# Fitting a helical minibinder to the protease Prp

The site on Prp, a ribosomal-processing cysteine protease from Fusibacter, poses a problem of mixed chemistry. Its helices present aliphatic side chains interspersed with glycines and threonines, along with charges of both signs. A binder has to cover the nonpolar surface without leaving polar groups buried and unpaired.

Target sequence: MIKVIFATARNHFSGIKVTGHAYSDEPGRDLVCAAVSTLSQTLLNAIEVVGKIPEEEMLCQVEKGYLKFSIDSKWQSDSLDLVFKTILIGIEGIERTYPEYVKHIIKEVHEDVENF

Starting binder, 93 residues: GSGLISVDEFKEKAKKRFKKVLDEYGVDDEYVEEPAEKFLEALAEALEAVLKELEDEDDEEAEELLEAIEEELLDSFENFVKFLIEQKKKKKQ

The two are predicted to dock like this:
Amino acid sequence: MIKVIFATARNHFSGIKVTGHAYSDEPGRDLVCAAVSTLSQTLLNAIEVVGKIPEEEMLCQVEKGYLKFSIDSKWQSDSLDLVFKTILIGIEGIERTYPEYVKHIIKEVHEDVENF
Amino acid sequence: GSGLISVDEFKEKAKKRFKKVLDEYGVDDEYVEEPAEKFLEALAEALEAVLKELEDEDDEEAEELLEAIEEELLDSFENFVKFLIEQKKKKKQ
Repeated sequence: MIKVIFATARNHFSGIKVTGHAYSDEPGRDLVCAAVSTLSQTLLNAIEVVGKIPEEEMLCQVEKGYLKFSIDSKWQSDSLDLVFKTILIGIEGIERTYPEYVKHIIKEVHEDVENF
Repeated sequence: GSGLISVDEFKEKAKKRFKKVLDEYGVDDEYVEEPAEKFLEALAEALEAVLKELEDEDDEEAEELLEAIEEELLDSFENFVKFLIEQKKKKKQ
């Protein structure tokens, strides 16, 4: 099961975590892994461009089948919320087609925005 | 309003990206057409929601934001098509 978590803090999106998207040679699952991985990378690229965030502040944790990224509260904005929402709606579309391979949640985080 | 892209225009741009990638890899579109179309429909749905949210905004910042989002979605589609082709070649070994 691929799991996608969108994090929110202070009424704005603050990050994304994706787990379980490593390829397993299962054709339908690997298709969904590719779709989710592509949308996740698109999100990171768009956040950097739209937010004008310096490269050294684009800190993400990437390992096989694990991606986690969060933004400092100073970068949160309505424009970045629209970027996050764009990718969220794309993920929802994939989930509707392949509910057996991907599930998403939105999780409100408190003072510890890195802990989600 | 004037200058805003429609979902149909986005899909036409995406179809051009699709044909370009097929030509680069030398493959027929029948190999990857169905999964590429499903992914494109997810992207189109996302863009439609963004267009509706910006429908009443008629300033330069809204236009620039929409253009940036559209460009990233087109790049996303192109990369997904490349993945589909590469996976098909791997299975044909």

Every structure and every effect on binding described here is computed, not measured. Each variant is compared with its parent, the best design up to that point. Substitutions are always in the binder, whose second and third helices face the site, and Prp residues are marked as the target's.

## Ala68 to Met, Ser76 to Asn

This variant is predicted to bind far worse than its parent, the starting design. In the parent, Ala68 grazes target Val50, while Ser76 hydrogen-bonds to target Thr42. Both third-helix side chains grow, so crowding is plausible, but the variant has no reliable placement on the target to inspect.

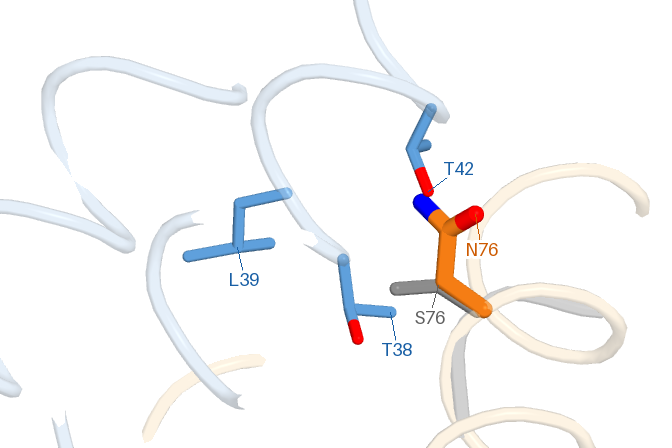
Ser76 to Asn, overlaid on the parent's pose near target Thr38, Leu39 and Thr42, with the old side chain gray, the new one orange and target residues blue. Here and below, any dashes link polar atoms that lie close in one sampled model; the text follows the consensus of the predictions, so the two can differ.

## Ala46 to Gln, Lys91 to Val

These substitutions make a much poorer predicted binder. Ala46, on the second helix, rests against target Thr86 and Ile89, and Lys91, on the third, brushes target Pro27. The complex becomes too uncertain to interpret, though a long polar glutamine may not fit where a methyl group sits.

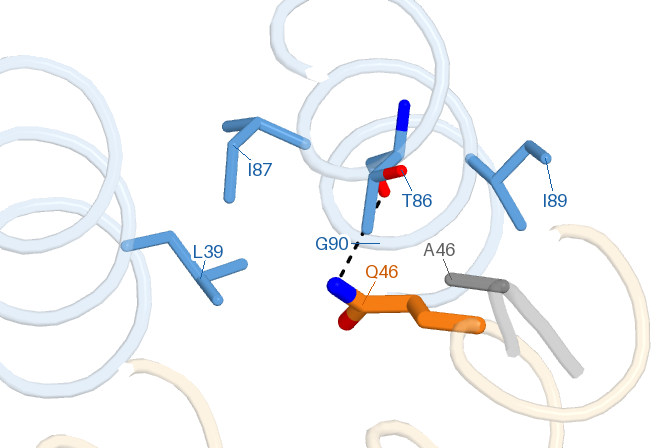
Ala46 to Gln, with target Thr86, Ile89 and Gly90.

## Glu45 to Arg, Phe83 to Leu

With these changes, binding is expected to weaken sharply. The parent's Glu45 forms a salt bridge with target Arg96, and its Phe83 lies against target Tyr23 and Ala34. No dependable pose emerges. Charge repulsion and loss of the ring are both reasonable suspects.

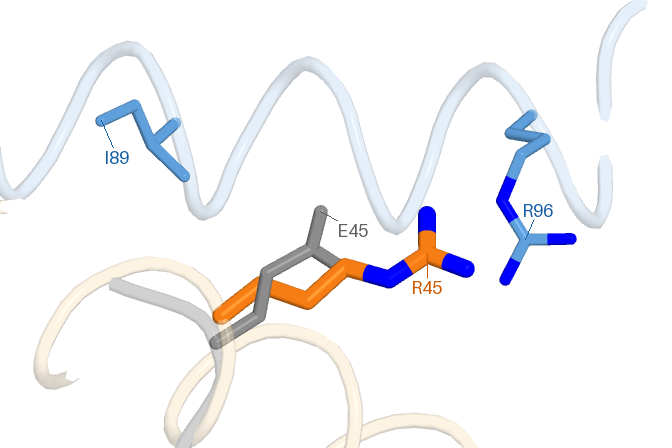
Glu45 to Arg, with target Ile89 and Arg96.

## Ala49 to Leu, Leu65 to Ile

This variant is predicted to bind less tightly than the parent. Leu49 firms up a marginal contact with target Ile89. However, Leu65 on the third helix reaches target Val50, Ser79 and Leu82, and isoleucine keeps only Ser79. Branching nearer the backbone probably leaves that hydrophobic patch less well covered.

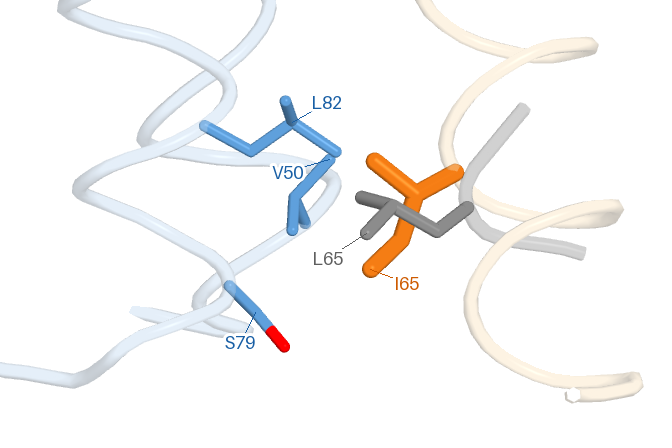
Leu65 to Ile, with target Val50, Ser79 and Leu82.

## Leu43 to Phe, Ser76 to Arg

With this pair, the design is modelled to bind far worse. Leu43, on the second helix, only skims target Leu39, and arginine puts a long, charged chain in place of the hydroxyl serving target Thr42. Either could obstruct close approach, but the model settles on no clear arrangement.

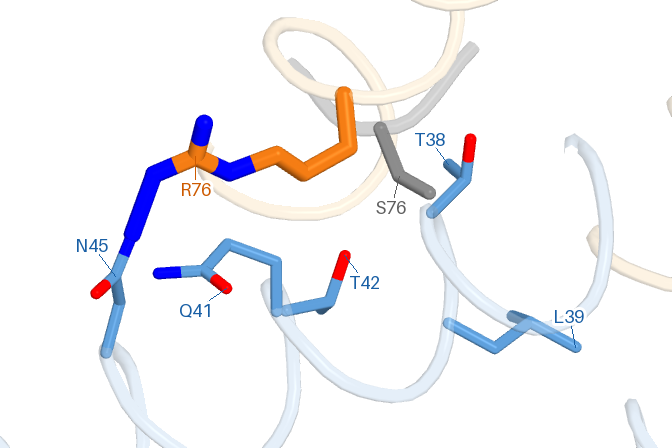
Ser76 to Arg, with target Thr38, Gln41, Thr42 and Asn45.

## Ala42 to Asn, Leu65 to Phe, Gln87 to Ile

Together these make a better predicted binder, which becomes the parent. Phe65 keeps target Val50 and Leu82 and exchanges Ser79 for Val83, giving the ring a nonpolar bed. Asn42 lies against target Gly93, where Ala42 only grazed Gly90. Ile87 lightly touches target Asp30, Leu31 and Ala34, whereas glutamine had no steady partner.

Elsewhere, Glu45 gains target Ile89 and Ile69 loses target Leu82. Broader coverage may explain the improvement, though no single substitution can claim it.

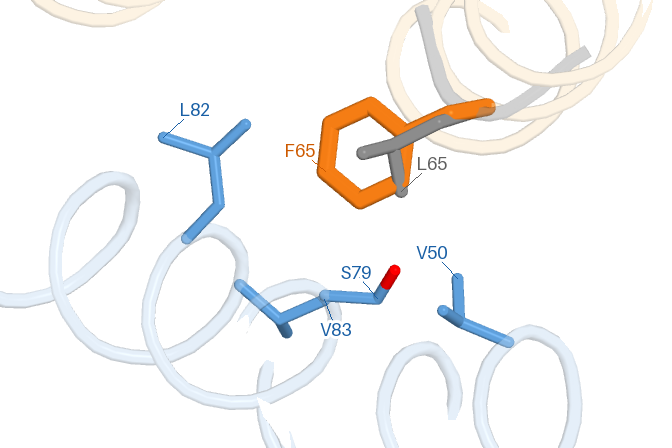
Leu65 to Phe, with target Val50, Ser79, Leu82 and Val83.

## Ala46 to Leu, Leu54 to Met

Here binding is expected to weaken greatly. Both positions are second-helix contacts, Ala46 with target Thr86 and Ile89, and Leu54 with target Leu82. The variant cannot be placed with confidence. Since both glutamine and leucine at 46 accompany large losses, size may matter more there than polarity.

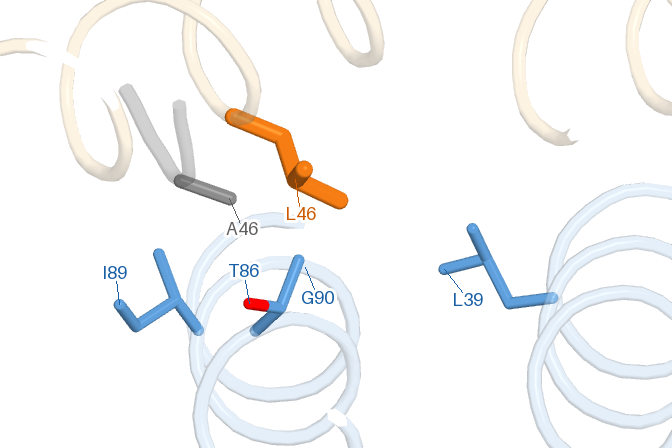
Ala46 to Leu, with target Leu39, Thr86, Ile89 and Gly90.

## Asp23 to Lys, Ile69 to Leu

This variant is predicted to bind more tightly and is carried forward. Position 23, on the first helix, has no steady target contact either way. The light contacts of position 69 shift from target Val83 and Thr86 to Val50 and Thr86.

Nearby, Phe65 gains target Ser79 and Ala68 settles against target Val50, while the binder's own Val50 loses target Thr86. Leucine suits a helix better than isoleucine and may help seat this stretch.

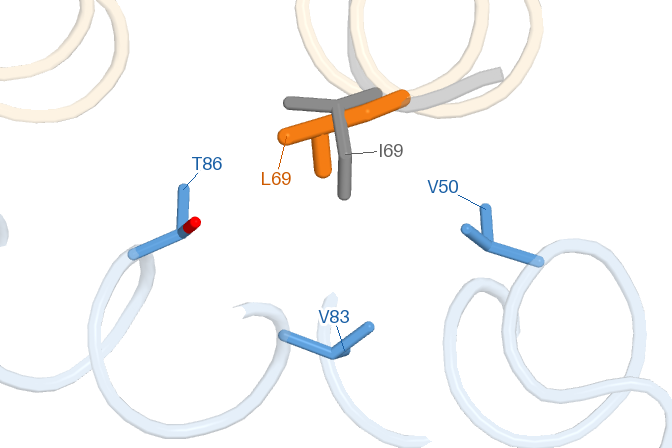
Ile69 to Leu, with target Val50, Val83 and Thr86.

## Gly1 to Ser, Leu51 to Ile

This variant is predicted to bind better, and it becomes the parent. Neither the terminal residue nor position 51 on the second helix holds a target contact, before or after. Yet Leu69 now sits against target Thr86, Glu72 against target Val49, and Ile87 against target Asp30. The effect appears indirect, and the contacts do not reveal its cause.

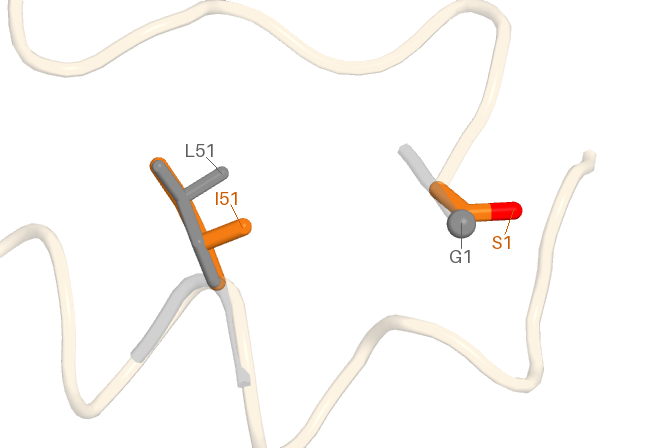
Gly1 to Ser and Leu51 to Ile, with no target residue close enough to draw.

## Glu45 to Asp, Phe65 to Met, Phe80 to Trp

The result is a much poorer predicted binder. Aspartate keeps the charge but loses both target Ile89 and the bridge to target Arg96, presumably for lack of reach. Met65 holds target Val50 and Leu82 but gives up Ser79 and Val83. On the third helix, Trp80 keeps target Ala34 and Ala35, trades Thr38 for Leu31, and may displace Pro35, which loses that same leucine.

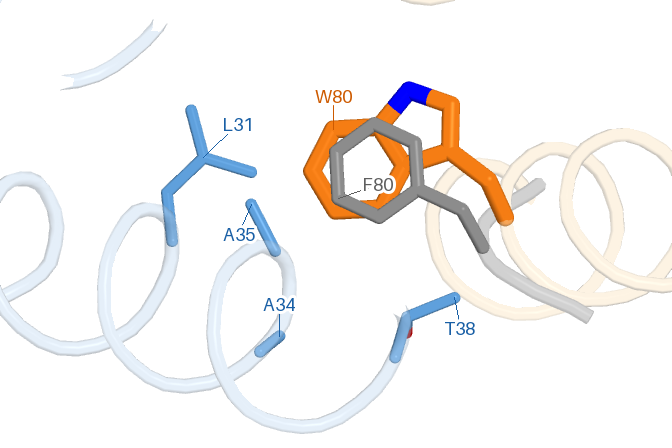
Phe80 to Trp, with target Leu31, Ala34, Ala35 and Thr38.

## Leu54 to Ile, Ile87 to Tyr

Binding is expected to weaken. Ile54 retains only a glancing contact with target Leu82. Tyr87 exchanges target Tyr23 for Pro27 and hydrogen-bonds to target Asp30, but the parent's salt bridge from Lys91 to that aspartate disappears. The new hydrogen bond may simply come at the expense of an existing interaction.

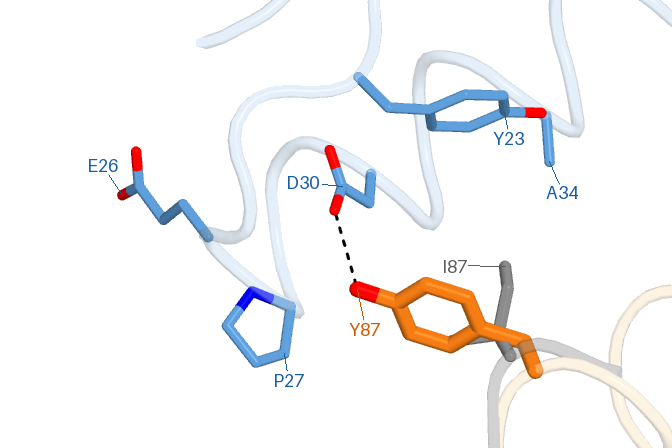
Ile87 to Tyr, with target Tyr23, Pro27 and Asp30.

## Pro35 to Met, Phe80 to Ile, Leu84 to Thr

This variant is predicted to bind far less tightly. Met35 preserves the contact with target Leu31, and position 84 still only brushes that residue. Ile80 keeps target Ala35 and Thr38 but loses Ala34, while Phe39 loses target Thr38. A flat ring probably covers these small residues better. Asn42 gains a hydrogen bond to the backbone of target Gly90, evidently too little to compensate.

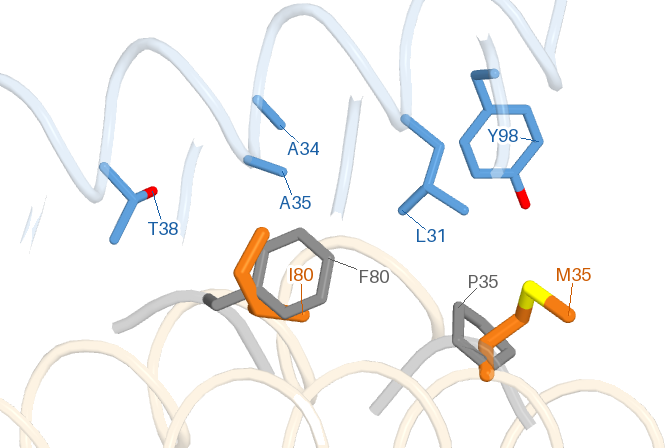
Phe80 to Ile and Pro35 to Met, with target Leu31, Ala34, Ala35 and Thr38.

## Asn42 to Pro, Leu69 to Phe

These make the computed binding far worse. The parent has Asn42 against target Gly93 and Leu69 against target Thr86, but the variant yields no trustworthy complex. Proline could disrupt the second helix, and the ring could crowd position 69.

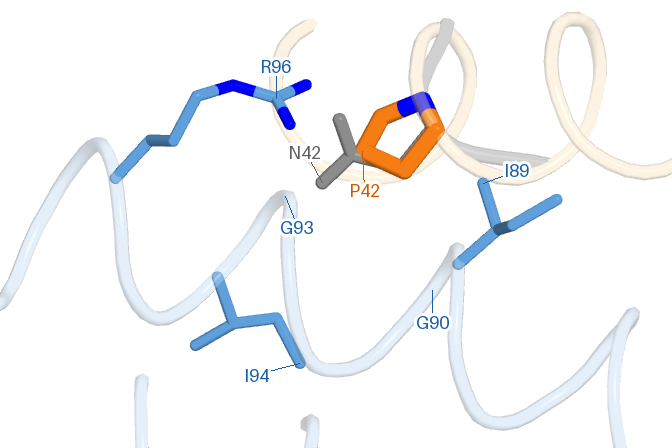
Asn42 to Pro, overlaid on the parent's pose near target Gly90, Gly93 and Ile94.

## Lys38 to Arg, Glu53 to Lys, Lys91 to Glu

The variant is a much poorer binder by prediction. Arg38 makes fuller contact with target Thr97, but the other substitutions each undo a salt bridge. Lys53 still touches target Leu82 yet brings a positive charge close to target Lys85, its former partner. Glu91 abandons target Asp30 and rests on Pro27. Lost charge complementarity is the likely cost.

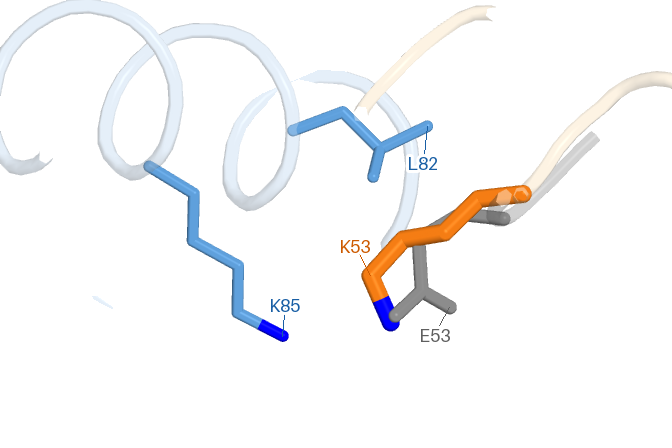
Glu53 to Lys, with target Leu82 and Lys85.

## Ala49 to Met, Leu69 to Tyr

Binding is expected to weaken considerably. Ala49 only grazes target Ile89 in the parent, and Leu69 meets target Thr86. With no credible pose, the cause stays open, although tyrosine, like phenylalanine, may be too bulky at 69.

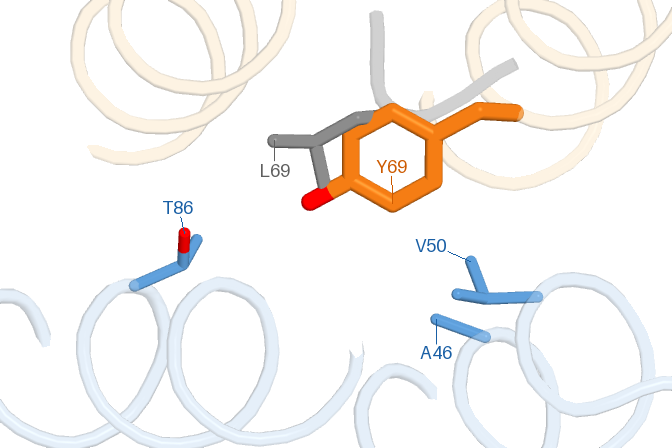
Leu69 to Tyr, with target Ala46, Val50 and Thr86.

## Ser76 to Gln, Ile87 to Asn, Lys90 to Met

This variant is modelled to bind far less tightly. Gln76 touches target Thr38 and Thr42 but lacks serine's hydrogen bond, which may depend on a short side chain. Asn87 loses target Tyr23 and Asp30. Met90 reaches target Asp30, where lysine only brushed Tyr23, but cannot pair with its charge.

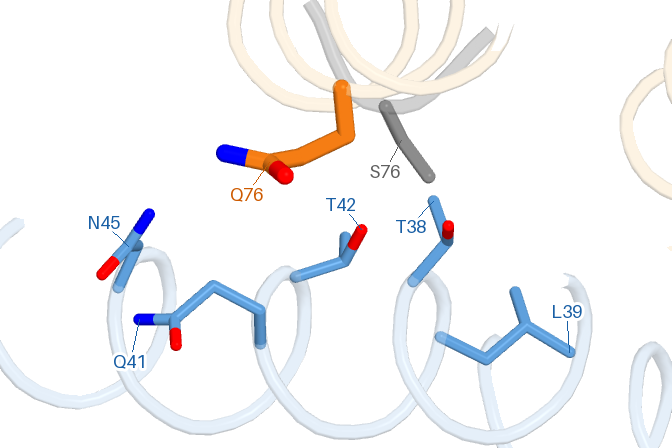
Ser76 to Gln, with target Thr38, Thr42 and Asn45.

## Glu72 to Ala, Phe83 to Ala

The doubly truncated variant is predicted to bind far worse. Glu72 lies along target Ala46 and Val49, whereas alanine merely skims target Thr42 and Ala46. Position 83 likewise keeps only a faint contact with target Ala34. The third helix seems to need this bulk, at one position or both.

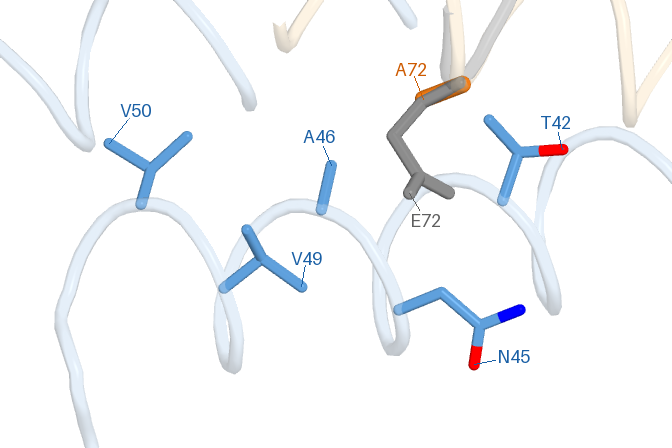
Glu72 to Ala, with target Thr42, Ala46 and Val49.

## Glu72 to Leu, Phe83 to Met

These also make a much poorer predicted binder. Leu72 keeps target Ala46 and trades Val49 for Asn45, while Met83 retains target Ala34. Elsewhere, Ala68 loses target Val50 and Lys91 loses its salt bridge. Hydrophobic bulk alone appears insufficient, though the modest local changes do not fully explain so large a drop.

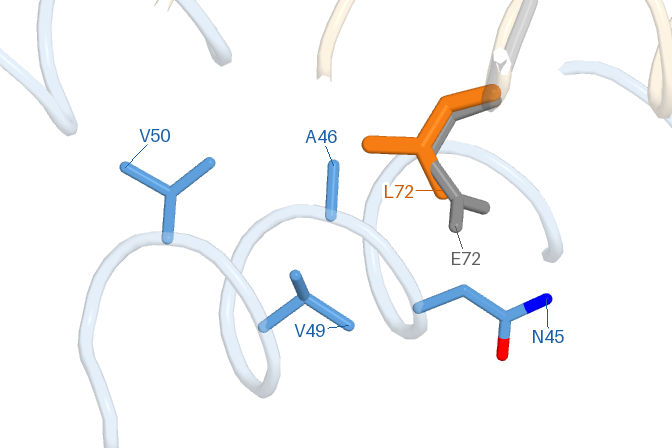
Glu72 to Leu, with target Asn45, Ala46 and Val49.

## Pro35 to Lys, Glu53 to Lys

Binding is expected to weaken steeply. One lysine replaces the proline against target Leu31, and the other replaces the acidic partner of target Lys85. The pose is unresolved, but repulsion at 53 would agree with the earlier Lys53 variant.

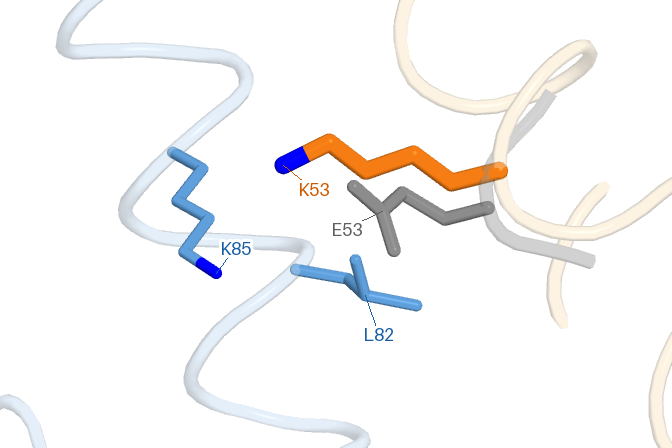
Glu53 to Lys, with target Leu82 and Lys85.

## The best design

The best design is the Gly1 to Ser, Leu51 to Ile variant, which inherits Lys23, Asn42, Phe65, Leu69 and Ile87. It is predicted to bind far better than the start, with a confidently modelled interface.

Final sequence: SSGLISVDEFKEKAKKRFKKVLKEYGVDDEYVEEPAEKFLENLAEALEAVIKELEDEDDEEAEEFLEALEEELLDSFENFVKFLIEIKKKKKQ

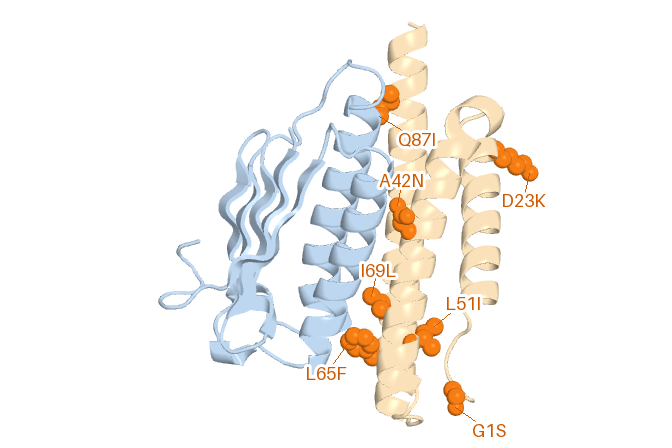
The final complex, with the target pale blue, the binder pale orange and side chains that differ from the start as orange spheres.

## What Prp wants from a binder

Because the substitutions come in groups, each positional preference is an inference. The predictions favor two nonpolar anchors. Phe65 covers target Val50, Leu82 and Val83, with binder Val50 and Leu54 also meeting Leu82. Phe39, Phe80 and Phe83 cover the helix bearing target Ala34, Ala35 and Thr38, with Pro35 and Ile87 close by.

Between these anchors, the models favor close fit: alanine at 46 and leucine at 69 and 73 against target Thr86, Asn42 over target Gly93, and Ser76 hydrogen-bonded to target Thr42. Glu72 lays its long side chain along target Ala46 and Val49. The favored charge pairs are Glu45 with target Arg96, Glu53 with target Lys85, and Lys91 with target Asp30.

The predictions argue against enlarging 46 or 76, placing an aromatic ring at 69, branching near the backbone at 54 or 65, replacing the phenylalanines at 80 and 83, shortening Glu45, or reversing any of the paired charges.